# An antibody Fv against a lipoyl-binding domain-containing protein

The target is a lipoyl-binding domain-containing protein: MKAMIEEIYSPCKGKVEEIFVDESSYVYEWEKLMMIQKNDGTVEEIKVGISGHIRSVNIEIGQEIDVDTLLLKLEDDLLITGCE

The starting Fv, with each chain numbered sequentially: VH: EVKLHQSGAELVNPGASVKISCKAPGYISKGGYVEWVKQRPGHGLEWIGEIYPSKGKTNYNEKFKDKATFTADTSSNTAYMQLSSLTSDDSAVYYCAKNRFQYWGQGTTVTVSS VL: DIELTQSPSSMYASLGERVTITCKASQDINFKLNWFQQKPGKSPKTLIYHASLLQDGVPSRFSGSGSGQDYSLIISSLEFEDMGIYYCLQRDNTPFTFGGGTKLELK

This is the structural model for those sequences.
């Protein structure tokens, strides 16, 4: 069986303001993972509807990012054969 | 309300040390900084510093760099602050906080006897 | 160090009244301001983070606004349980600093 790795991408252009997780983290559904500050000063909070272990964090606080920049990889703690 | 769990009140002699713990519940991510704050009547709230437990990175307020030492145990999601060479000025309530002060501990009262 | 000046230092207000508390920073803090409430003998409870985001479980009568150096906490209709001390906190630059507090009392 193979682990399901979810790649989480940025929905917006902005600057990484805060990262609340790292590679040692287990996260729950809809947990606040990070905050991206957009150019107008408002914040996009990054949350996902799955739980699991953070495999990598691919950005740093202060980094400028764009739509579809890879933010992190999350190992889903459900066993899923690659059909989903 | 989400709360961090801190160790209990301490009554200590001058010159001693004390170690305060701060444990996040299992539903709080292990990443990010843990912040430490001092509160005394008449002196307001003061930021002592922070530690990133999994990375071991620390940042101290210059005012407290010779007073406080931060450590952490990432396996138990617990951060520690040791206060050394205690004086009456160290008598206070000490708080931990996480996720850039979104979540707070219940506080630990330290009383340094005269 | 960034200084935060809260106004007023204390105030009296009636139930149902709109209350505004301000926090002025000594420099631009780019929305990195939190508001928290502390009742006697209790730990802080975060109300607002990042200037305007309402913390989970906080009543919608609380709101925050502002930018740059000037920020406000608003209670749209004061309730008895809202009595206590309110603090602002900046997290833009270390050392992180706190306002002096605003004590809110029933008139």

All structures and effects on binding described here are computed predictions rather than measurements.

## The surface around target Phe20 and Lys32

The first step, heavy-chain Asn99→Ser + light-chain Gln55→Lys, ranks worse than the starting design. Asn99 in CDR-H3 rests against target Phe20, and Gln55 in CDR-L2 hydrogen-bonds to target Lys32. Serine offers the ring less surface, and lysine would put one positive charge beside another. Either could hurt, but the variant cannot be placed reliably on the target, so both explanations are conjecture.

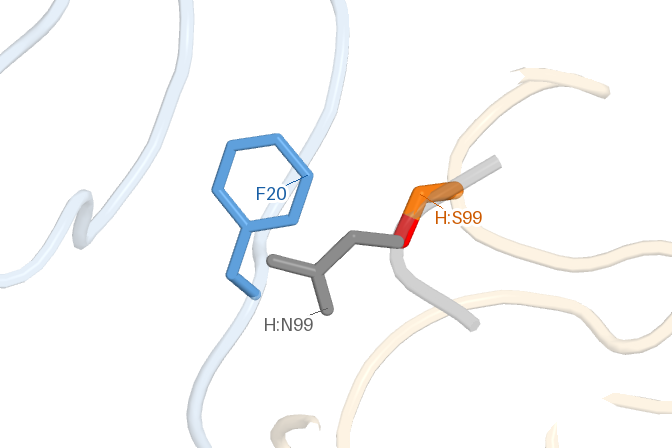
Heavy-chain Asn99→Ser beside target Phe20, with the old side chain in gray, the new one in orange and the target in blue. These views use one predicted model apiece and draw its polar contacts as dashes; the text counts only contacts that most of the models share.

Light-chain Tyr49→Trp, at a framework position, ranks far better and becomes the best design so far. The tyrosine hydrogen-bonds to target Lys32 and Glu45 and leans on the latter. Tryptophan gives up those partners and lies across the target's strands, against Glu17, Glu18, Met35 and Val43.

Other light-chain contacts go with the change: Asn30 loses its hydrogen bond to target Gln37, His50 its packing on Met35, and Arg91 its salt bridge to Glu18. The broad indole presumably more than repays this by covering the hydrophobic methionine and valine and the aliphatic stems of the glutamates.

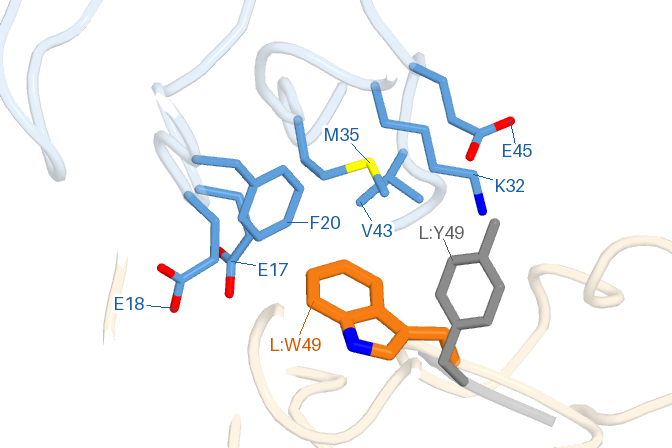
Light-chain Tyr49→Trp among target Glu17, Glu18, Phe20, Lys32, Met35, Val43 and Glu45.

With Trp49 carried forward, heavy-chain Gly32→Ser + light-chain Arg91→Ile is less likely to bind, by the model. In CDR-H1, the serine packs against target Phe20, which the glycine only grazed. In CDR-L3, isoleucine forfeits the arginine's salt bridge to target Glu17 and finds no lasting partner. Light-chain Lys32 picks up a salt bridge to that glutamate and light-chain His50 meets target Gln37, while light-chain Trp49 comes off Glu17. Removing a positive charge from an acidic patch seems the likelier cost, although the edits are not tested apart.

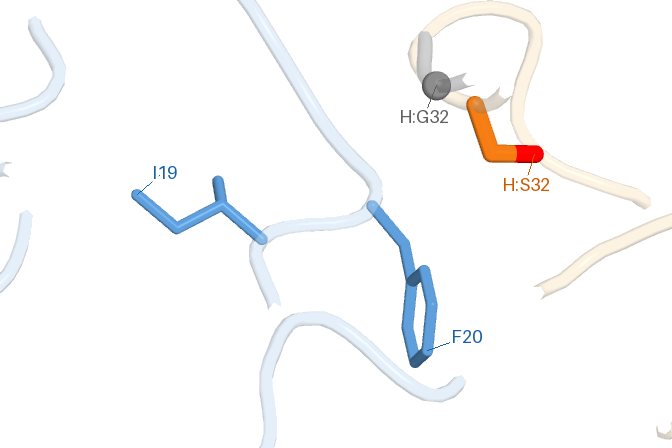
Heavy-chain Gly32→Ser next to target Ile19 and Phe20.

## CDR-H2 and the light-chain loops

The next step, heavy-chain Ser54→Val + light-chain Asn30→Leu, ranks far worse than the best design so far. Ser54 in CDR-H2 hydrogen-bonds to target Asp22, and Asn30 in CDR-L1 sits just within reach of target Gln37. Both replacements would offer a purely hydrocarbon side chain to a polar partner. That is a plausible liability, but no dependable complex emerges, and the loss cannot be assigned to either edit.

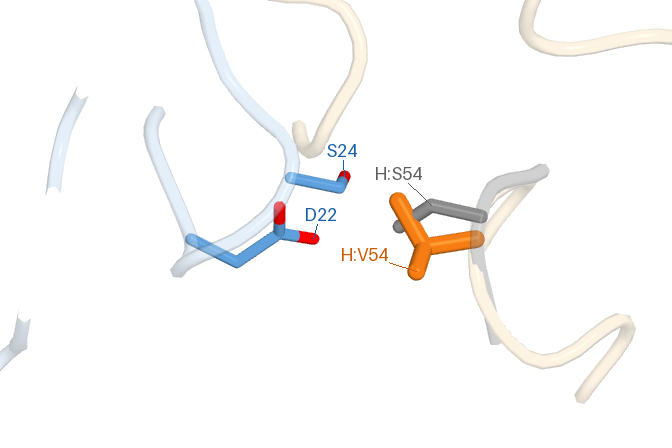
Heavy-chain Ser54→Val near target Asp22 and Ser24, with the variant superimposed on the earlier design's pose.

Light-chain Leu53→Ile makes the design far less likely to bind, by the model. This CDR-L2 leucine nestles against target Met35, Val43 and Glu45, sharing a patch with light-chain Trp49. With isoleucine, the binding mode becomes uncertain. Because the two residues match in size and are similarly hydrophobic, shape is the probable cause: branching at the beta carbon moves bulk toward the backbone and limits where the tip can reach.

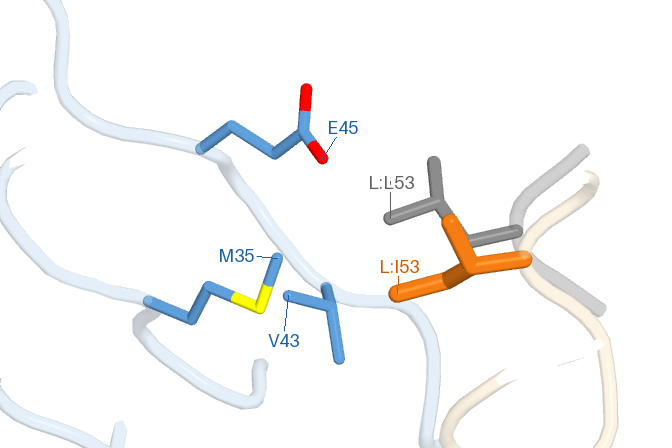
Light-chain Leu53→Ile with target Met35, Val43 and Glu45.

In CDR-L1, light-chain Phe31→Arg ranks far worse. The phenyl ring lies on target Gly41, where the absence of a side chain leaves the backbone accessible. Arginine also packs there and adds a hydrogen bond to that backbone, but the Fv shifts on the target. The new bond apparently does not make up for the lost ring or the altered seating.

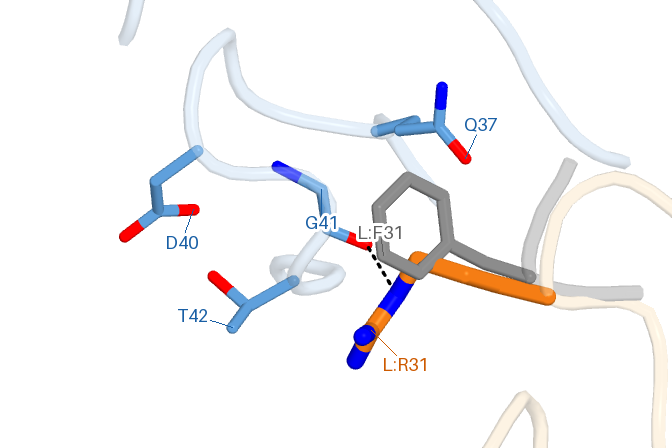
Light-chain Phe31→Arg beside target Gln37, Asp40, Gly41 and Thr42.

With light-chain Ser52→Asp, the design again ranks far worse. Either residue at this CDR-L2 position only brushes target Thr42, so the contacts do not explain the result. One possibility is longer-range repulsion between the new carboxylate and an already acidic target.

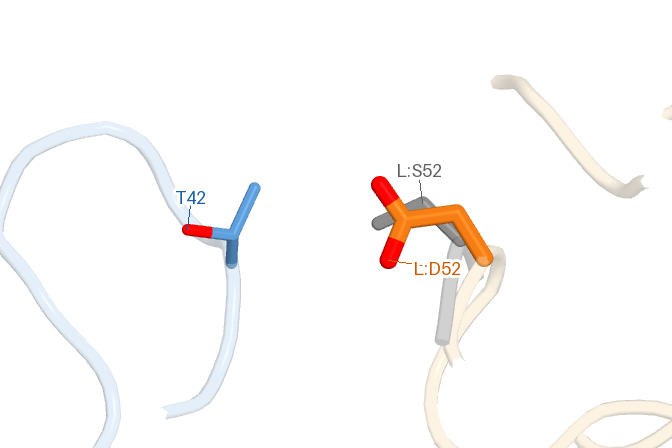
Light-chain Ser52→Asp near target Thr42.

## The rim of the interface

Heavy-chain Tyr103→Met, at the end of CDR-H3, is far less likely to bind, by the model. Tyrosine makes only glancing contact with target Lys32, and methionine holds no consistent contact at all. Elsewhere, heavy-chain Lys30 settles against target Ser25, while light-chain Trp49 loses its packing on Val43. The tyrosine may therefore matter indirectly, by supporting the loop or the way the two variable domains sit together.

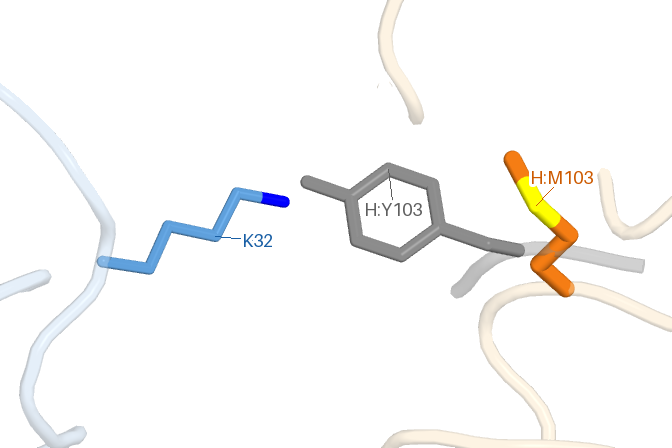
Heavy-chain Tyr103→Met near target Lys32.

The pair light-chain Phe31→Arg + light-chain Phe96→Trp ranks far worse. Before the edits, Phe31 covers target Gly41, whereas Phe96 in CDR-L3 has no regular partner on the target. Afterward the prediction is too uncertain to read contacts from. Since the arginine alone already costs a great deal, this step says little about Trp96 except that it provides no rescue.

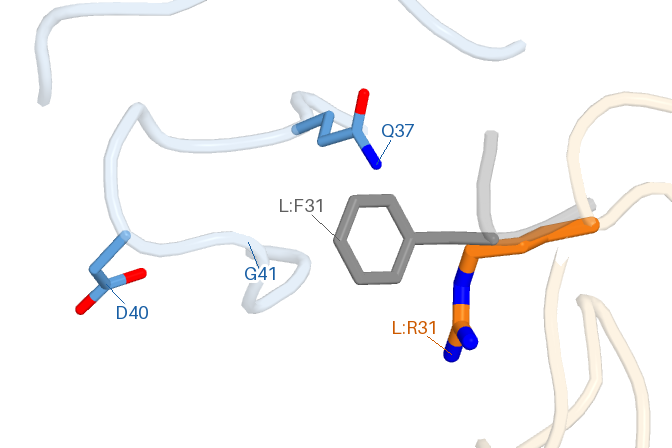
Light-chain Phe31→Arg with target Gln37, Asp40 and Gly41.

Heavy-chain Gly26→Pro ranks worse, so the best design so far still carries only light-chain Tyr49→Trp. Glycine and proline alike skim target Tyr28 from the start of CDR-H1, and the local contacts offer no explanation. Across the interface, however, light-chain Trp49 again comes off target Val43. Proline restricts the backbone far more than glycine does, and a stiffer loop might alter how the whole Fv sits.

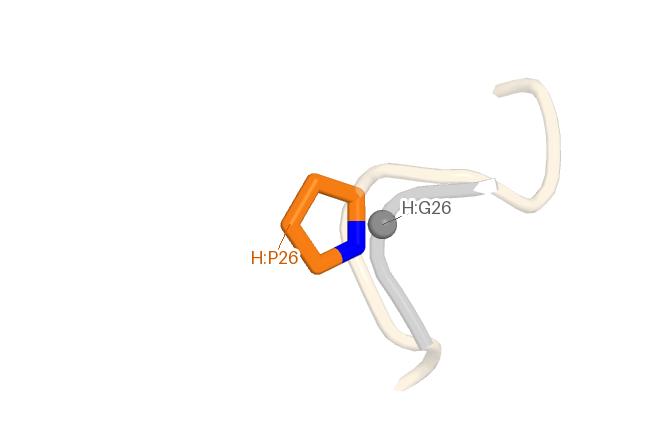
Heavy-chain Gly26→Pro, with no target residue near enough to be drawn.

## CDR-H3 and the contacts at target Gly41 and Thr42

Heavy-chain Gln102→Met + light-chain Phe31→Arg ranks better, and both edits pass into the best design so far. Gln102 in CDR-H3 hovers at the edge of target Phe20, Lys32 and Met35, whereas methionine packs against Phe20 and Lys32. Its flexible, nonpolar side chain suits an aromatic ring and the hydrocarbon stem of a lysine. Arg31 once more lies on target Gly41 and hydrogen-bonds to its backbone. In addition, light-chain Trp49 now reaches target Phe20, and light-chain Asp56 forms a salt bridge with target Lys32.

The arginine alone ranks far worse in the same background, so the comparison points to methionine as the source of the gain, probably through tighter packing around Phe20.

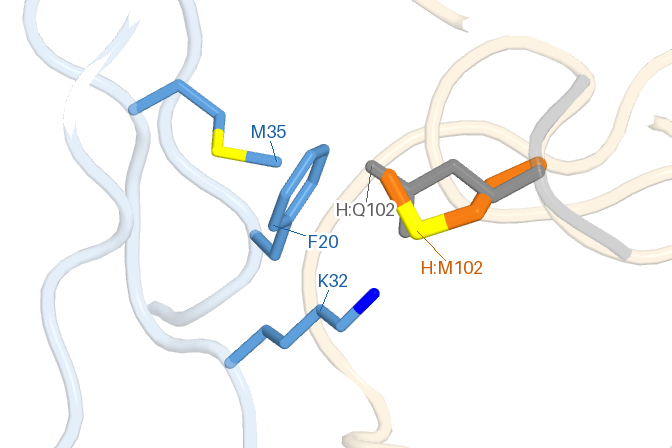
Heavy-chain Gln102→Met among target Phe20, Lys32 and Met35.

From there, light-chain Arg31→His is more likely to bind, by the model, and is carried forward. Histidine keeps the packing on target Gly41 and drops the backbone hydrogen bond, which is evidently dispensable. A compact ring may cover this spot with less loss of freedom than a long, mobile arginine. Histidine is not compared directly with the original phenylalanine in this background.

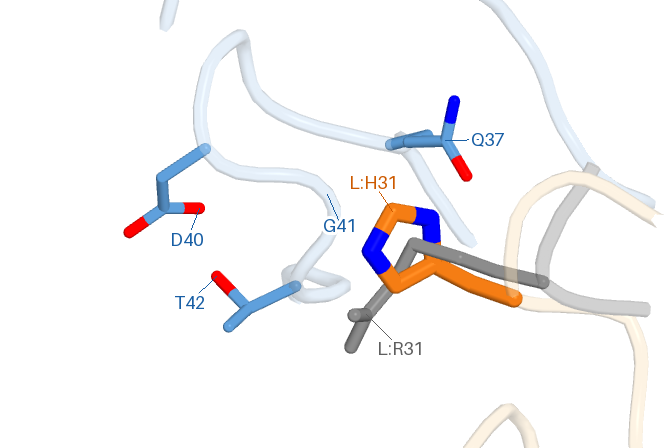
Light-chain Arg31→His beside target Gln37, Asp40, Gly41 and Thr42.

Light-chain Ser52→Thr leaves the ranking essentially unchanged, and serine stays. Both residues make only marginal contact with target Thr42. Set beside the aspartate result, this suggests that the position tolerates a small neutral hydroxyl residue, with or without an extra methyl, much more readily than a negative charge.

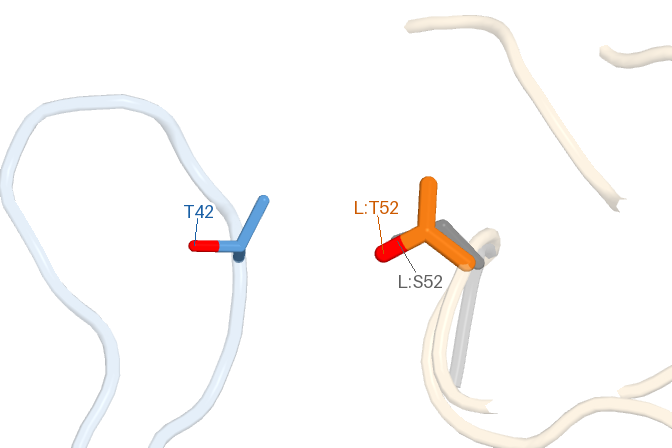
Light-chain Ser52→Thr near target Thr42.

## The target's Asp22 loop and strand surface

Heavy-chain Tyr52→Leu ranks worse than the best design so far. The CDR-H2 tyrosine both lies against target Asp22 and hydrogen-bonds to it, while the shorter, nonpolar leucine keeps no steady hold on the target. Light-chain Asn30 regains its hydrogen bond to target Gln37, but that appears too little to compensate.

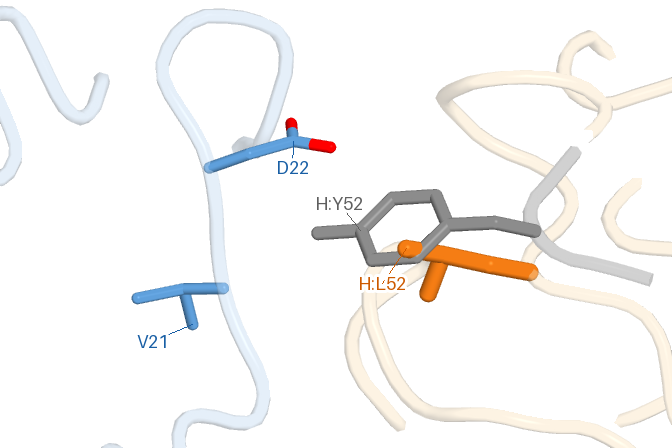
Heavy-chain Tyr52→Leu with target Val21 and Asp22.

After light-chain Trp49→Leu, the design is far less likely to bind, by the model. The indole at this stage spans target Glu17, Glu18, Phe20, Met35 and Val43, and leucine maintains none of those contacts. The hydrogen bond from light-chain Asn30 to target Gln37 returns here too, without rescuing the design. Hydrophobicity alone seems insufficient at this framework position, where the side chain also needs reach and breadth.

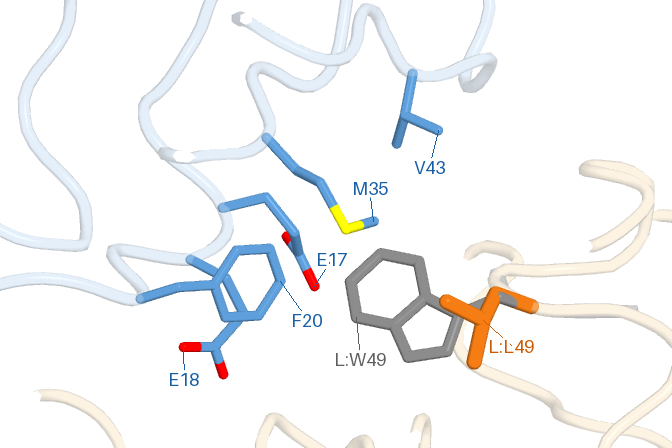
Light-chain Trp49→Leu facing target Glu17, Glu18, Phe20, Met35 and Val43.

The reversion light-chain Trp49→Tyr also ranks far worse. It removes the indole from the same patch, and the Fv no longer adopts a well-defined position, so there is no telling whether tyrosine recovers its original hydrogen bonds. The preference for tryptophan thus holds in both directions and in different backgrounds, which argues that a smaller aromatic ring is no substitute.

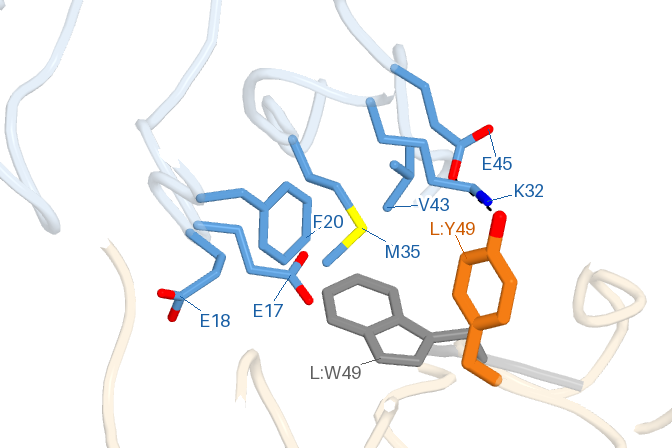
Light-chain Trp49→Tyr among target Glu17, Glu18, Phe20, Lys32, Met35, Val43 and Glu45.

Together, heavy-chain Gly31→Ser + heavy-chain Ser54→Thr rank worse. Gly31 in CDR-H1 hydrogen-bonds through its backbone to target Ser25. Serine also bonds to Ser25, and adds packing against target Val21 and Asp22 and a hydrogen bond to the Asp22 backbone. Thr54 preserves the existing bond to Asp22. Although the local contacts look richer, light-chain Arg91 loses its salt bridge to target Glu18, which the best design so far has recovered. Extra bulk at this loop may disturb the fit elsewhere, though neither edit can be singled out.

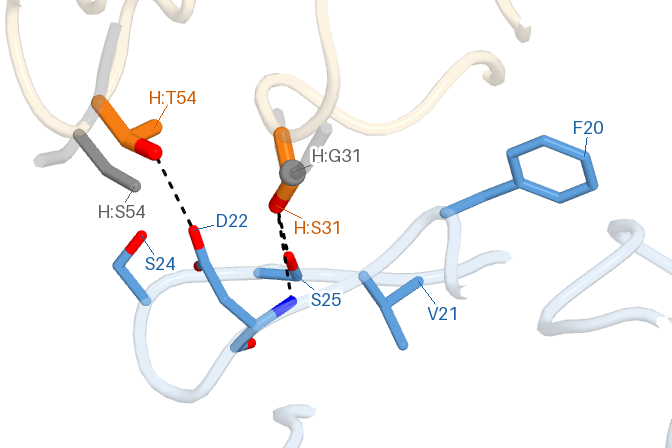
Heavy-chain Gly31→Ser + heavy-chain Ser54→Thr along target Phe20, Val21, Asp22, Ser24 and Ser25.

Heavy-chain Tyr52→Phe is far less likely to bind, by the model. The ring still rests on target Asp22, but without the hydroxyl its hydrogen bond is gone, and heavy-chain Ser29 also loses its bond to target Ser25. Both leucine and phenylalanine lack that hydroxyl, which suggests it is the important feature. Phenylalanine may fare especially poorly because it covers the carboxylate without giving it a polar partner.

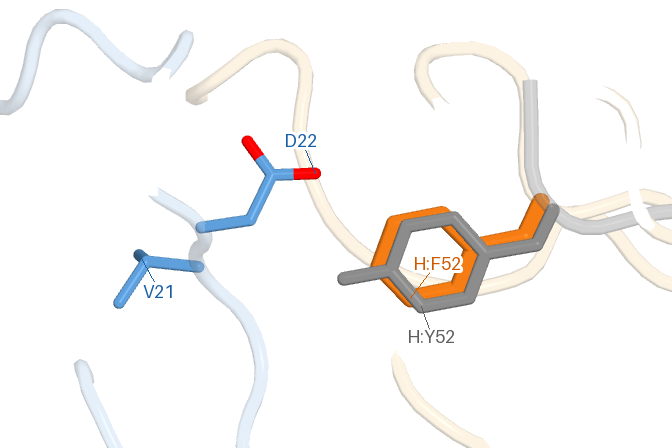
Heavy-chain Tyr52→Phe with target Val21 and Asp22.

## The whole interface

The best design overall carries heavy-chain Gln102→Met + light-chain Phe31→His + light-chain Tyr49→Trp. It ranks far better than the start, and its interface is predicted with confidence.

Its sequence is: VH: EVKLHQSGAELVNPGASVKISCKAPGYISKGGYVEWVKQRPGHGLEWIGEIYPSKGKTNYNEKFKDKATFTADTSSNTAYMQLSSLTSDDSAVYYCAKNRFMYWGQGTTVTVSS VL: DIELTQSPSSMYASLGERVTITCKASQDINHKLNWFQQKPGKSPKTLIWHASLLQDGVPSRFSGSGSGQDYSLIISSLEFEDMGIYYCLQRDNTPFTFGGGTKLELK

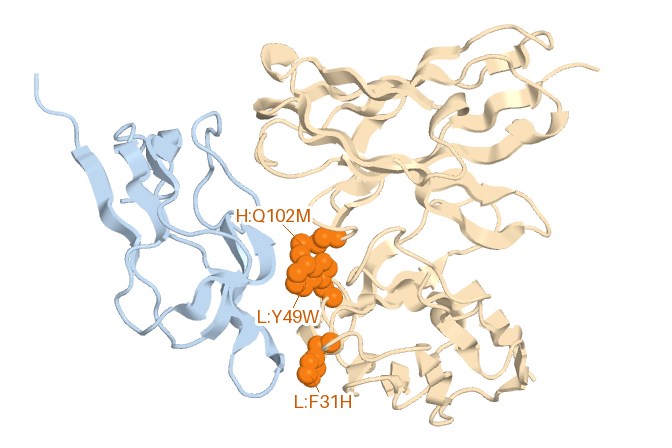
The final complex, with the target in pale blue, the binder in pale orange and the side chains that differ from the start as orange spheres.

The predictions favor broad, well-shaped packing over target Phe20, Met35 and Val43. That means tryptophan at light-chain 49, leucine beside it at light-chain 53, and methionine at heavy-chain 102 against Phe20 and Lys32, with heavy-chain Asn99 also meeting Phe20. Over target Gly41, a flat ring at light-chain 31 is preferred to arginine.

Around this center, the favored design matches the target's polar groups. Heavy-chain Arg100 and light-chain Arg91 meet the acidic patch of Glu17 and Glu18, light-chain Asp56 pairs with target Lys32, and light-chain His50 bonds to target Gln37 and Gly41. Target Asp22 is best served by the hydroxyls of heavy-chain Tyr52 and Ser54, while heavy-chain Ser29 and Gly31 hold the same loop.

The predictions argue against stripping away those hydroxyls or positive charges, shrinking light-chain Trp49, beta-branching at light-chain 53, or placing an acid at light-chain 52. They also favor keeping heavy-chain Gly26 and Tyr103, which seem to matter despite scarcely meeting the target, and they give little reward for an added hydrogen bond that comes at the expense of the overall fit.